# Redesigning a minibinder against a Desulfovibrio redox protein

The target is a redox-active protein from Desulfovibrio, or possibly one domain of it. Its binding site combines helical surfaces with an adjoining loop.

Target sequence: MDAHQETDRRIAEMVRACYWDRDINCARTTLYCMSRLFDLPLDPQLDRAAIGLNGAGRMGCQCGLLEGALLFLGIHASFLGKTEKEVCAVCGRYTAAFQKHFGGIDCRVLRPGGFQKSDPPHLCEGLTVEAVRLLHDFVAALR

Starting binder, 63 residues arranged in two helices: SKKEYRKARRKFKKRLDKMYAPIRAREKKNSGRMTDEEFDEFKREEMERNLKAFKKHWKKRHQ

A model of the two together, with the target as the first chain:
């Protein structure tokens, strides 16, 4: 089993646990997974700050998978010593990669029909696994 | 009612199933790390959890 297969399995397991054992949203799940993958402990207040980043309070706007990624990149790139300008550039590059990969950045694009009253929590599990893998690969390539 | 539930579940399942088609396509194009059989199992397990959650959520909304 190569390193990618082990990482992919670990990501899927963490996403499943975040959604079905902890019952947290996509942005918080992204932060948790990346925190564990890169050994970067995150302040509990950051976790709380991400509660509303689920398509802008479930309005179907910017996806929490992207919002959580931008929060992580801001912290991680800063920790690596990048300037504010450099951090913003990294975030812009990731957003472009996300948009190229998924075809959009809003929940409406990524999940047809957006948020519906009939939707159970955690509908986006498969997308979350995919997005965390994308982010992991992006961050790993940064150094 | 049970009839309303079955119709709603069928519609939700079709929507959920449609969400996995682009995921499979991107997996093949970009990573290629899953075989078709592995992806089918991944999808099946996730859909099972989502359908179970749909039933629980529907019951709460119709209590």
């Amino acid at each position: 089993m190569d390193a990618h297969q082990e990482t992919d399995r670990r990501i899927a397991e963490m996403v499943r646990a975040c959604y079905w054992d902890r019952d947290i949203n996509c942005a918080r799940t992204t932060l948790y997974c990346m925190s564990r993958l890169f050994d970067l402990p995150l302040d509990p207040q950051l976790d709380r700050a991400a509660i509303g980043l689920n398509g802008a309070g479930r309005m179907g706007c910017q996806c929490g998978l992207l919002e959580g990624a931008l929060l992580f990149l801001g912290i991680h790139a800063s920790f690596l010593g990048k300037t504010e300008k450099e951090v913003c550039a990294v975030c812009g590059r990731y957003t472009a990669a996300f948009q190229k990969h998924f075809g959009g950045i809003d929940c409406r694009v990524l999940r047809p029909g957006g948020f519906q009253k009939s939707d159970p929590p955690h509908l986006c599990e498969g997308l979350t696994v995919e997005a965390v893998r994308l982010l992991h690969d992006f961050v790993a390539a940064l150094r | 009612s049970k009839k309303e539930y079955r119709k709603a579940r069928r519609k939700f399942k079709k929507r959920l199933d449609k969400m996995y088609a682009p995921i499979r396509a991107r997996e093949k194009k970009n990573s290629g790390r899953m075989t078709d059989e592995e992806f089918d199992e991944f999808k099946r397990e996730e859909m099972e959890r989502n359908l179970k959650a749909f039933k629980k959520h529907w019951k709460k909304r119709h209590q």

All structures and outcomes here are computed, and none has been tested experimentally. Each trial is compared with the parent, the best design so far. Swaps are always in the binder.

## Trial 1: F42→L + F54→Q

In the binder's second helix, F42 rests against target V129 and F54 against target P120. What happens when both rings are replaced?

Result: Computed binding drops sharply. The variant has no reliable placement on the target. Lost hydrophobic packing is a plausible cause, but neither swap can be singled out.

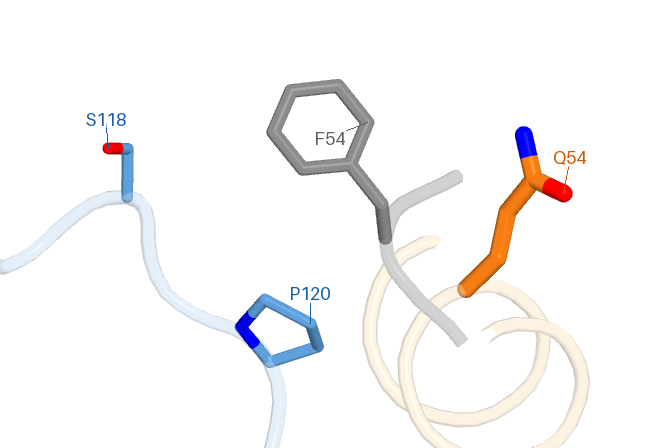
F54→Q near target S118 and P120, with the variant laid onto the parent's pose (old side chain gray, new orange, target blue). These views use one predicted model apiece and draw its polar contacts as dashes; only those that persist from model to model count as bonds in the text.

## Trial 2: E27→D

E27, in the first helix, forms a salt bridge with target R133. Does shortening this acid matter?

Result: Predicted binding is essentially unchanged, and the parent stays. D27 only grazes R133, suggesting that the bridge contributes little.

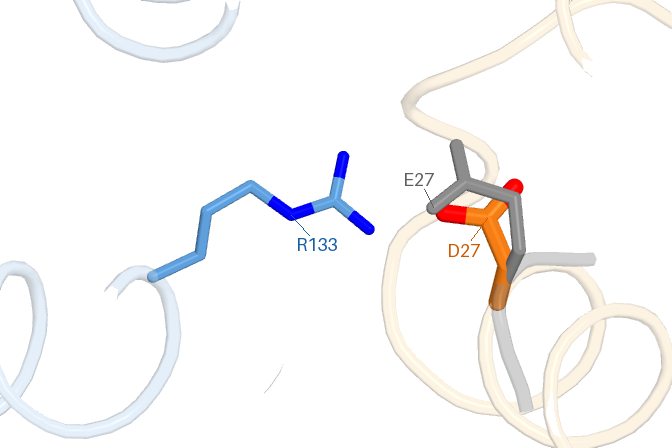
E27→D beside target R133.

## Trial 3: R15→Q

From the first helix, R15 hydrogen-bonds to target Q116 and the backbone of P112 and G114. It also pairs with target D119, though the like-charged R111 is nearby. How does a neutral amide compare?

Result: The variant comes out behind in the prediction. Q15 makes just a hydrogen bond to D119. In this pose, glutamine seems too short to replace arginine's network.

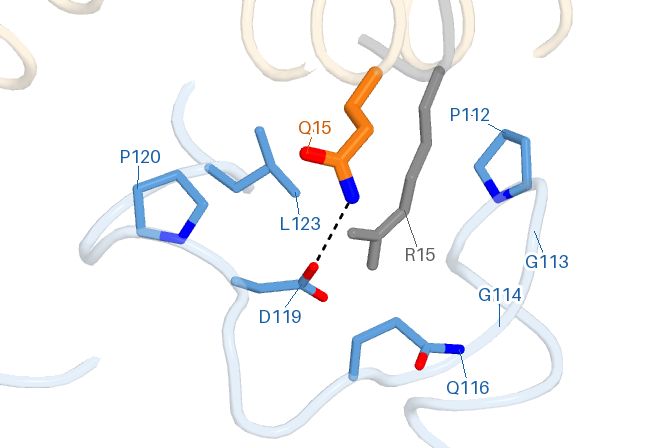
R15→Q among target P112, G114, Q116 and D119.

## Trial 4: R10→K + N50→T

R10, in the first helix, has no lasting target contact. N50, in the second, brushes target W20, P120 through L123, and E125. What do these conservative swaps do?

Result: Predicted binding is improved, and both swaps enter the parent. K10 remains uninvolved, while T50 lightly touches W20, P120 and L123. Threonine's methyl group may suit that nonpolar patch, but the swaps are not tested separately.

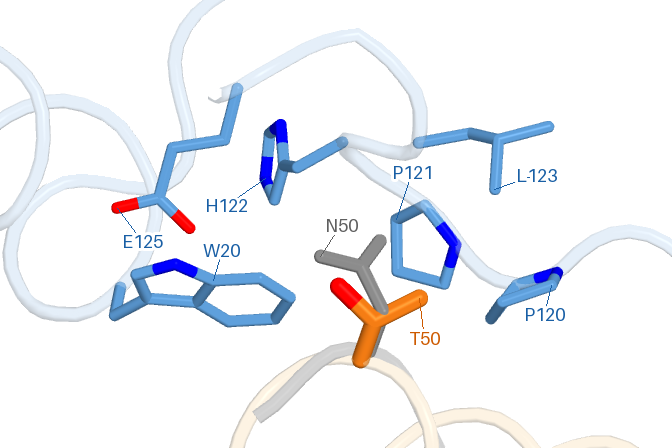
N50→T near target W20, P120 and L123.

## Trial 5: R15→Y

R15 engages the target loop through the P112 and G114 backbone, Q116 and D119. What does an aromatic ring do here?

Result: Computed binding holds about level, so the parent remains. The binder shifts, Y15 lies against target P120 and L123, and binder F12 reaches target W20. New packing may offset the lost polar contacts.

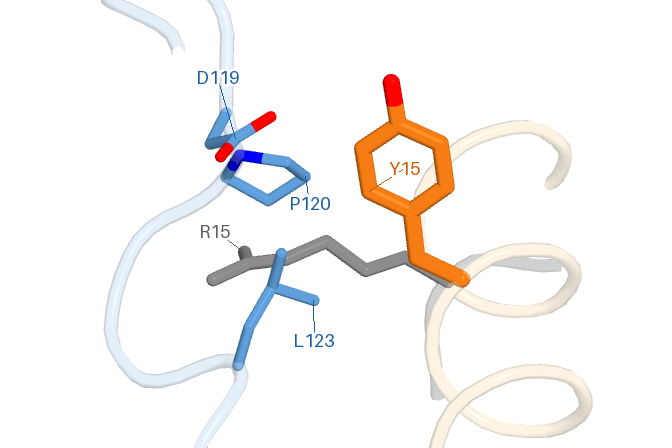
R15→Y near target D119, P120 and L123, with the old binder laid onto the new pose.

## Trial 6: Y20→L + N30→K

In the first helix, Y20 skims target G126, while N30 touches and hydrogen-bonds to target H101. How do leucine and lysine fare?

Result: The pair is far inferior by the score. L20 makes no consistent target contact, K30 hardly reaches H101, and binder R33 loses its hydrogen bond to target H4. These small losses do not readily explain so large a drop, and either swap could be responsible.

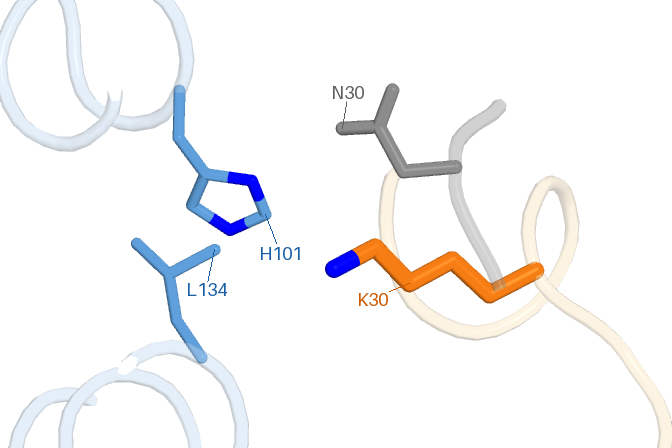
N30→K near target H101 and L134.

## Trial 7: I23→Q

I23, in the first helix, sits against target G126 and L127. What follows when it becomes polar?

Result: The swap is predicted to weaken binding. Q23 keeps G126 but loses L127, whose nonpolar side chain probably favors a hydrophobic partner.

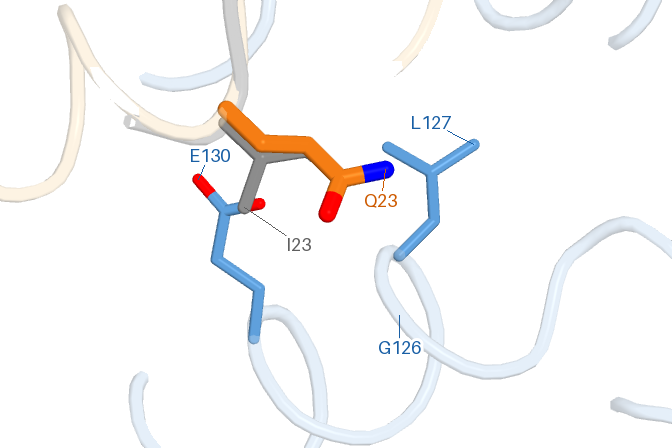
I23→Q near target G126, L127 and E130.

## Trial 8: E27→L + A53→L

E27 pairs with target R133, and A53, in the second helix, nestles against target W20. What is the effect of leucine at both?

Result: This variant comes out far behind in the prediction, with no dependable binding arrangement. Trial 2 suggests the salt bridge is dispensable, so crowding at 53 is a suspect, though neither leucine is tested alone.

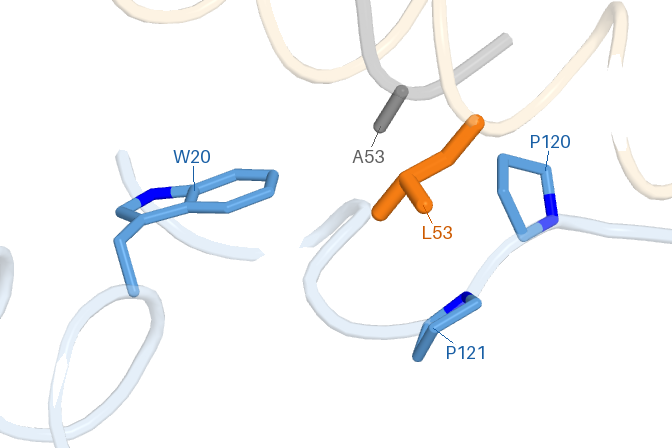
A53→L near target W20, P120 and P121.

## Trial 9: F12→L

F12, in the first helix, covers target P120 and L123. Does a smaller hydrophobic residue change things?

Result: Predicted binding barely moves, and the parent is kept. L12 holds only P120, but binder R15 and L16 now meet L123, which may compensate.

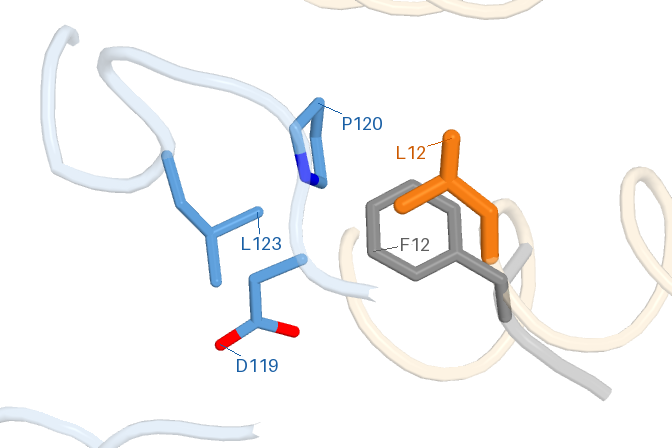
F12→L near target D119, P120 and L123.

## Trial 10: R15→D

R15 bonds to the target loop's backbone and forms a salt bridge with D119. What does reversing its charge do?

Result: The variant is about equal by the score, and the parent stands. The binder shifts again, with D15 against target L123 despite the like-charged D119 nearby. As with tyrosine, binder F12 reaches target W20. Repositioning may compensate for losing arginine in a way the glutamine variant does not.

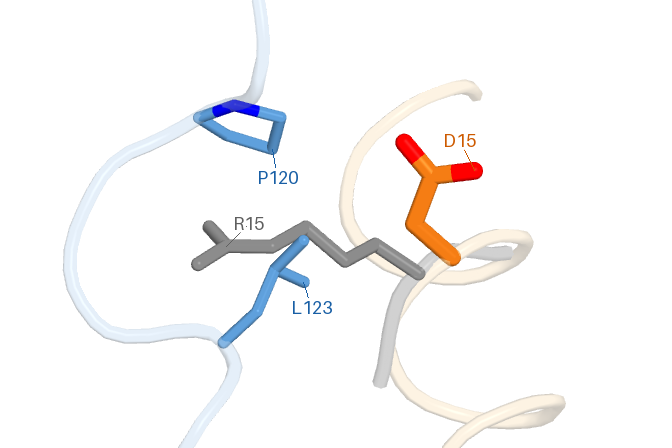
R15→D near target P120 and L123, with the old binder laid onto the new pose.

## Trial 11: L16→E

L16, in the first helix, makes only glancing contact with target L123. How does an acid behave here?

Result: Computed binding goes down. E16 touches L123 and gains a salt bridge with target R111, but binder R15 loses its bond to target G114 and binder M19 leaves L123. Placing a charge beside a nonpolar patch may cost more than the bridge returns.

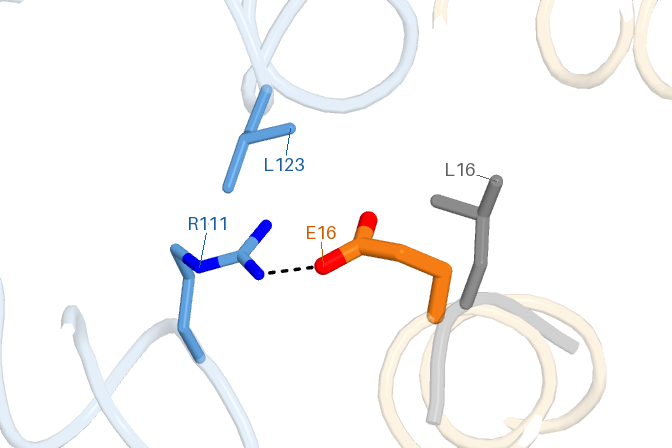
L16→E near target R111 and L123.

## Trial 12: E46→P

E46, in the second helix, hydrogen-bonds to the backbone of target G126 and lies against the like-charged E125. What does proline do in its place?

Result: The swap is predicted to strengthen binding and joins the parent. P46 still touches E125, binder Y20 now bonds to the G126 backbone, and binder R15 regains target Q116. Relief of charge repulsion probably outweighs proline's usual cost in a helix.

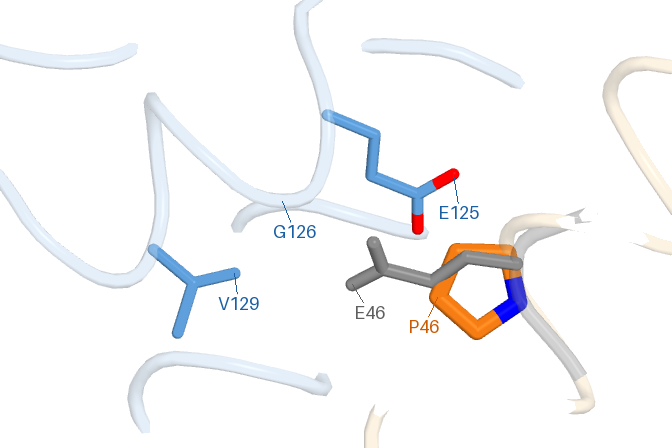
E46→P near target E125, G126 and V129.

## Trial 13: F12→I

F12 still spans target P120 and L123. How does a side chain branched close to the backbone compare?

Result: The variant is superior by the score and becomes the parent. I12 touches only P120, while binder R15 meets target L123 and binder T50 meets P120. Some polar contacts disappear, including the E27 bridge. Repacking may help, but the contacts do not clearly explain the gain.

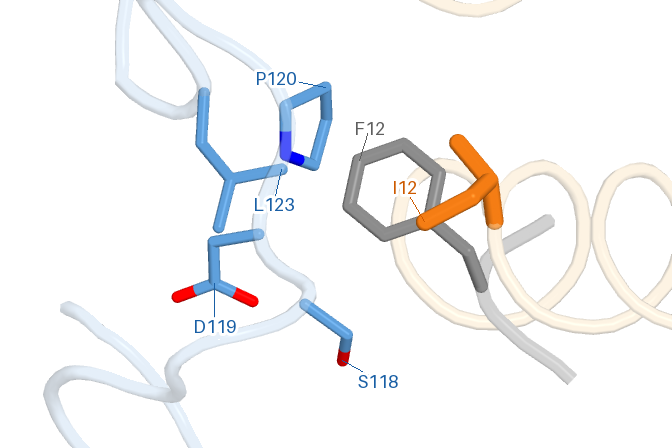
F12→I near target S118, D119, P120 and L123.

## Trial 14: E4→A

E4, near the start of the first helix, has no regular contact with the target. Does removing its charge matter?

Result: Predicted binding is about unchanged, so E4 stays. A4 also lies outside the interface, which probably explains the indifference.

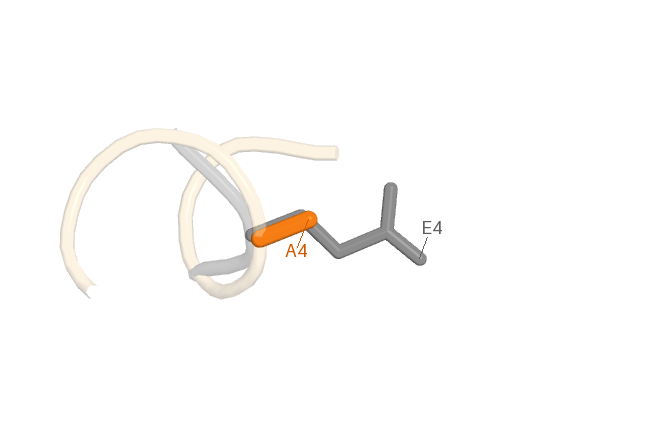
E4→A, with no target residue close enough to draw.

## Trial 15: I12→F + P22→G

I12 touches target P120, while P22, midway along the first helix, has no persistent target contact. What happens when phenylalanine returns alongside a glycine?

Result: Computed binding goes up, and both swaps are carried forward. F12 covers P120 and L123 again. G22 makes no stable contact, but binder K18 and M19 now lie against target P112.

This design differs from the trial 12 variant only by P22→G and ranks above it, which points to position 22. Removing proline may let the helix settle against the target loop.

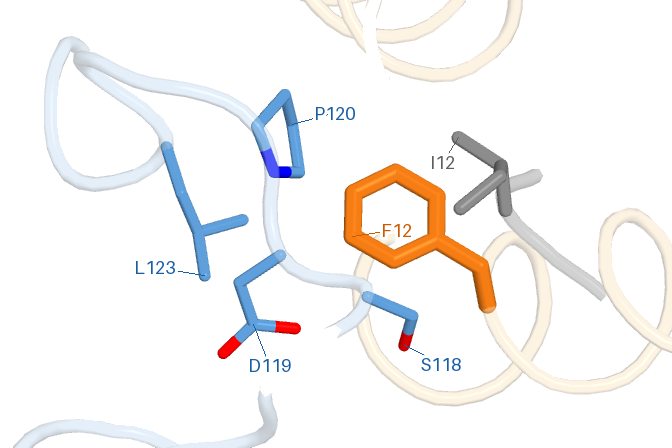
I12→F near target S118, D119, P120 and L123.

## Trial 16: R49→K

R49, in the second helix, lies along target R16 and W20 and forms a salt bridge with target E125. How does another positive residue compare?

Result: Predicted binding is reduced. K49 keeps only W20, although binder E45 gains a bridge to R16. Arginine's longer reach and flat guanidinium group probably let it pack and pair at once.

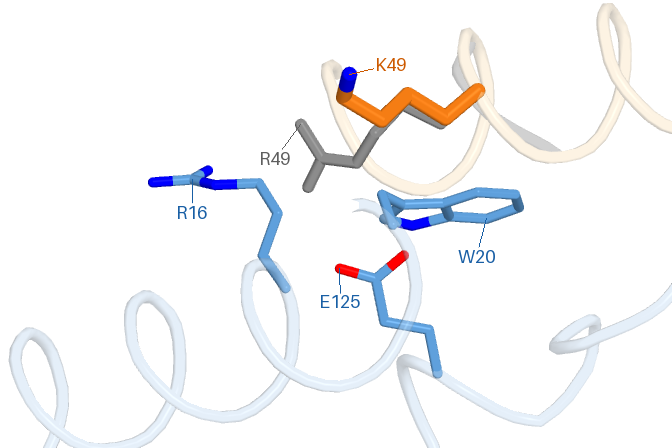
R49→K near target R16, W20 and E125.

## The final design

The best design comes from trial 15 and carries R10→K + P22→G + E46→P + N50→T. It comes out far ahead of the start in the prediction, with a confidently modelled interface.

Final sequence: SKKEYRKARKKFKKRLDKMYAGIRAREKKNSGRMTDEEFDEFKREPMERTLKAFKKHWKKRHQ

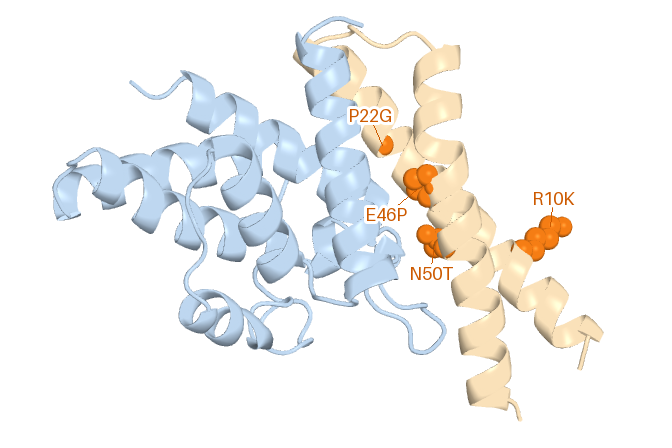
The final complex, with the target pale blue, the binder pale orange and side chains that differ from the start as orange spheres.

## What this target wants

The predictions favor hydrophobic coverage of target P120, L123 and L127. Binder position 12 accepts phenylalanine, isoleucine or leucine, while 23 prefers isoleucine to glutamine and 16 prefers leucine to glutamate. Binder M19 and H57 also hold the target loop, though neither is varied.

Arginine is favored at binder position 49, facing target W20 and E125, with uncharged proline rather than glutamate at 46. Binder R15 anchors the loop in the final pose, although tyrosine and aspartate fare similarly in shifted poses. Glycine is favored over proline at 22.

The predictions argue against burying new charges, placing an acid beside target E125, or shortening binder R49. Binder F42, F54, Y20, N30 and a small A53 are prudent to keep, with the caveat that their evidence comes only from paired swaps.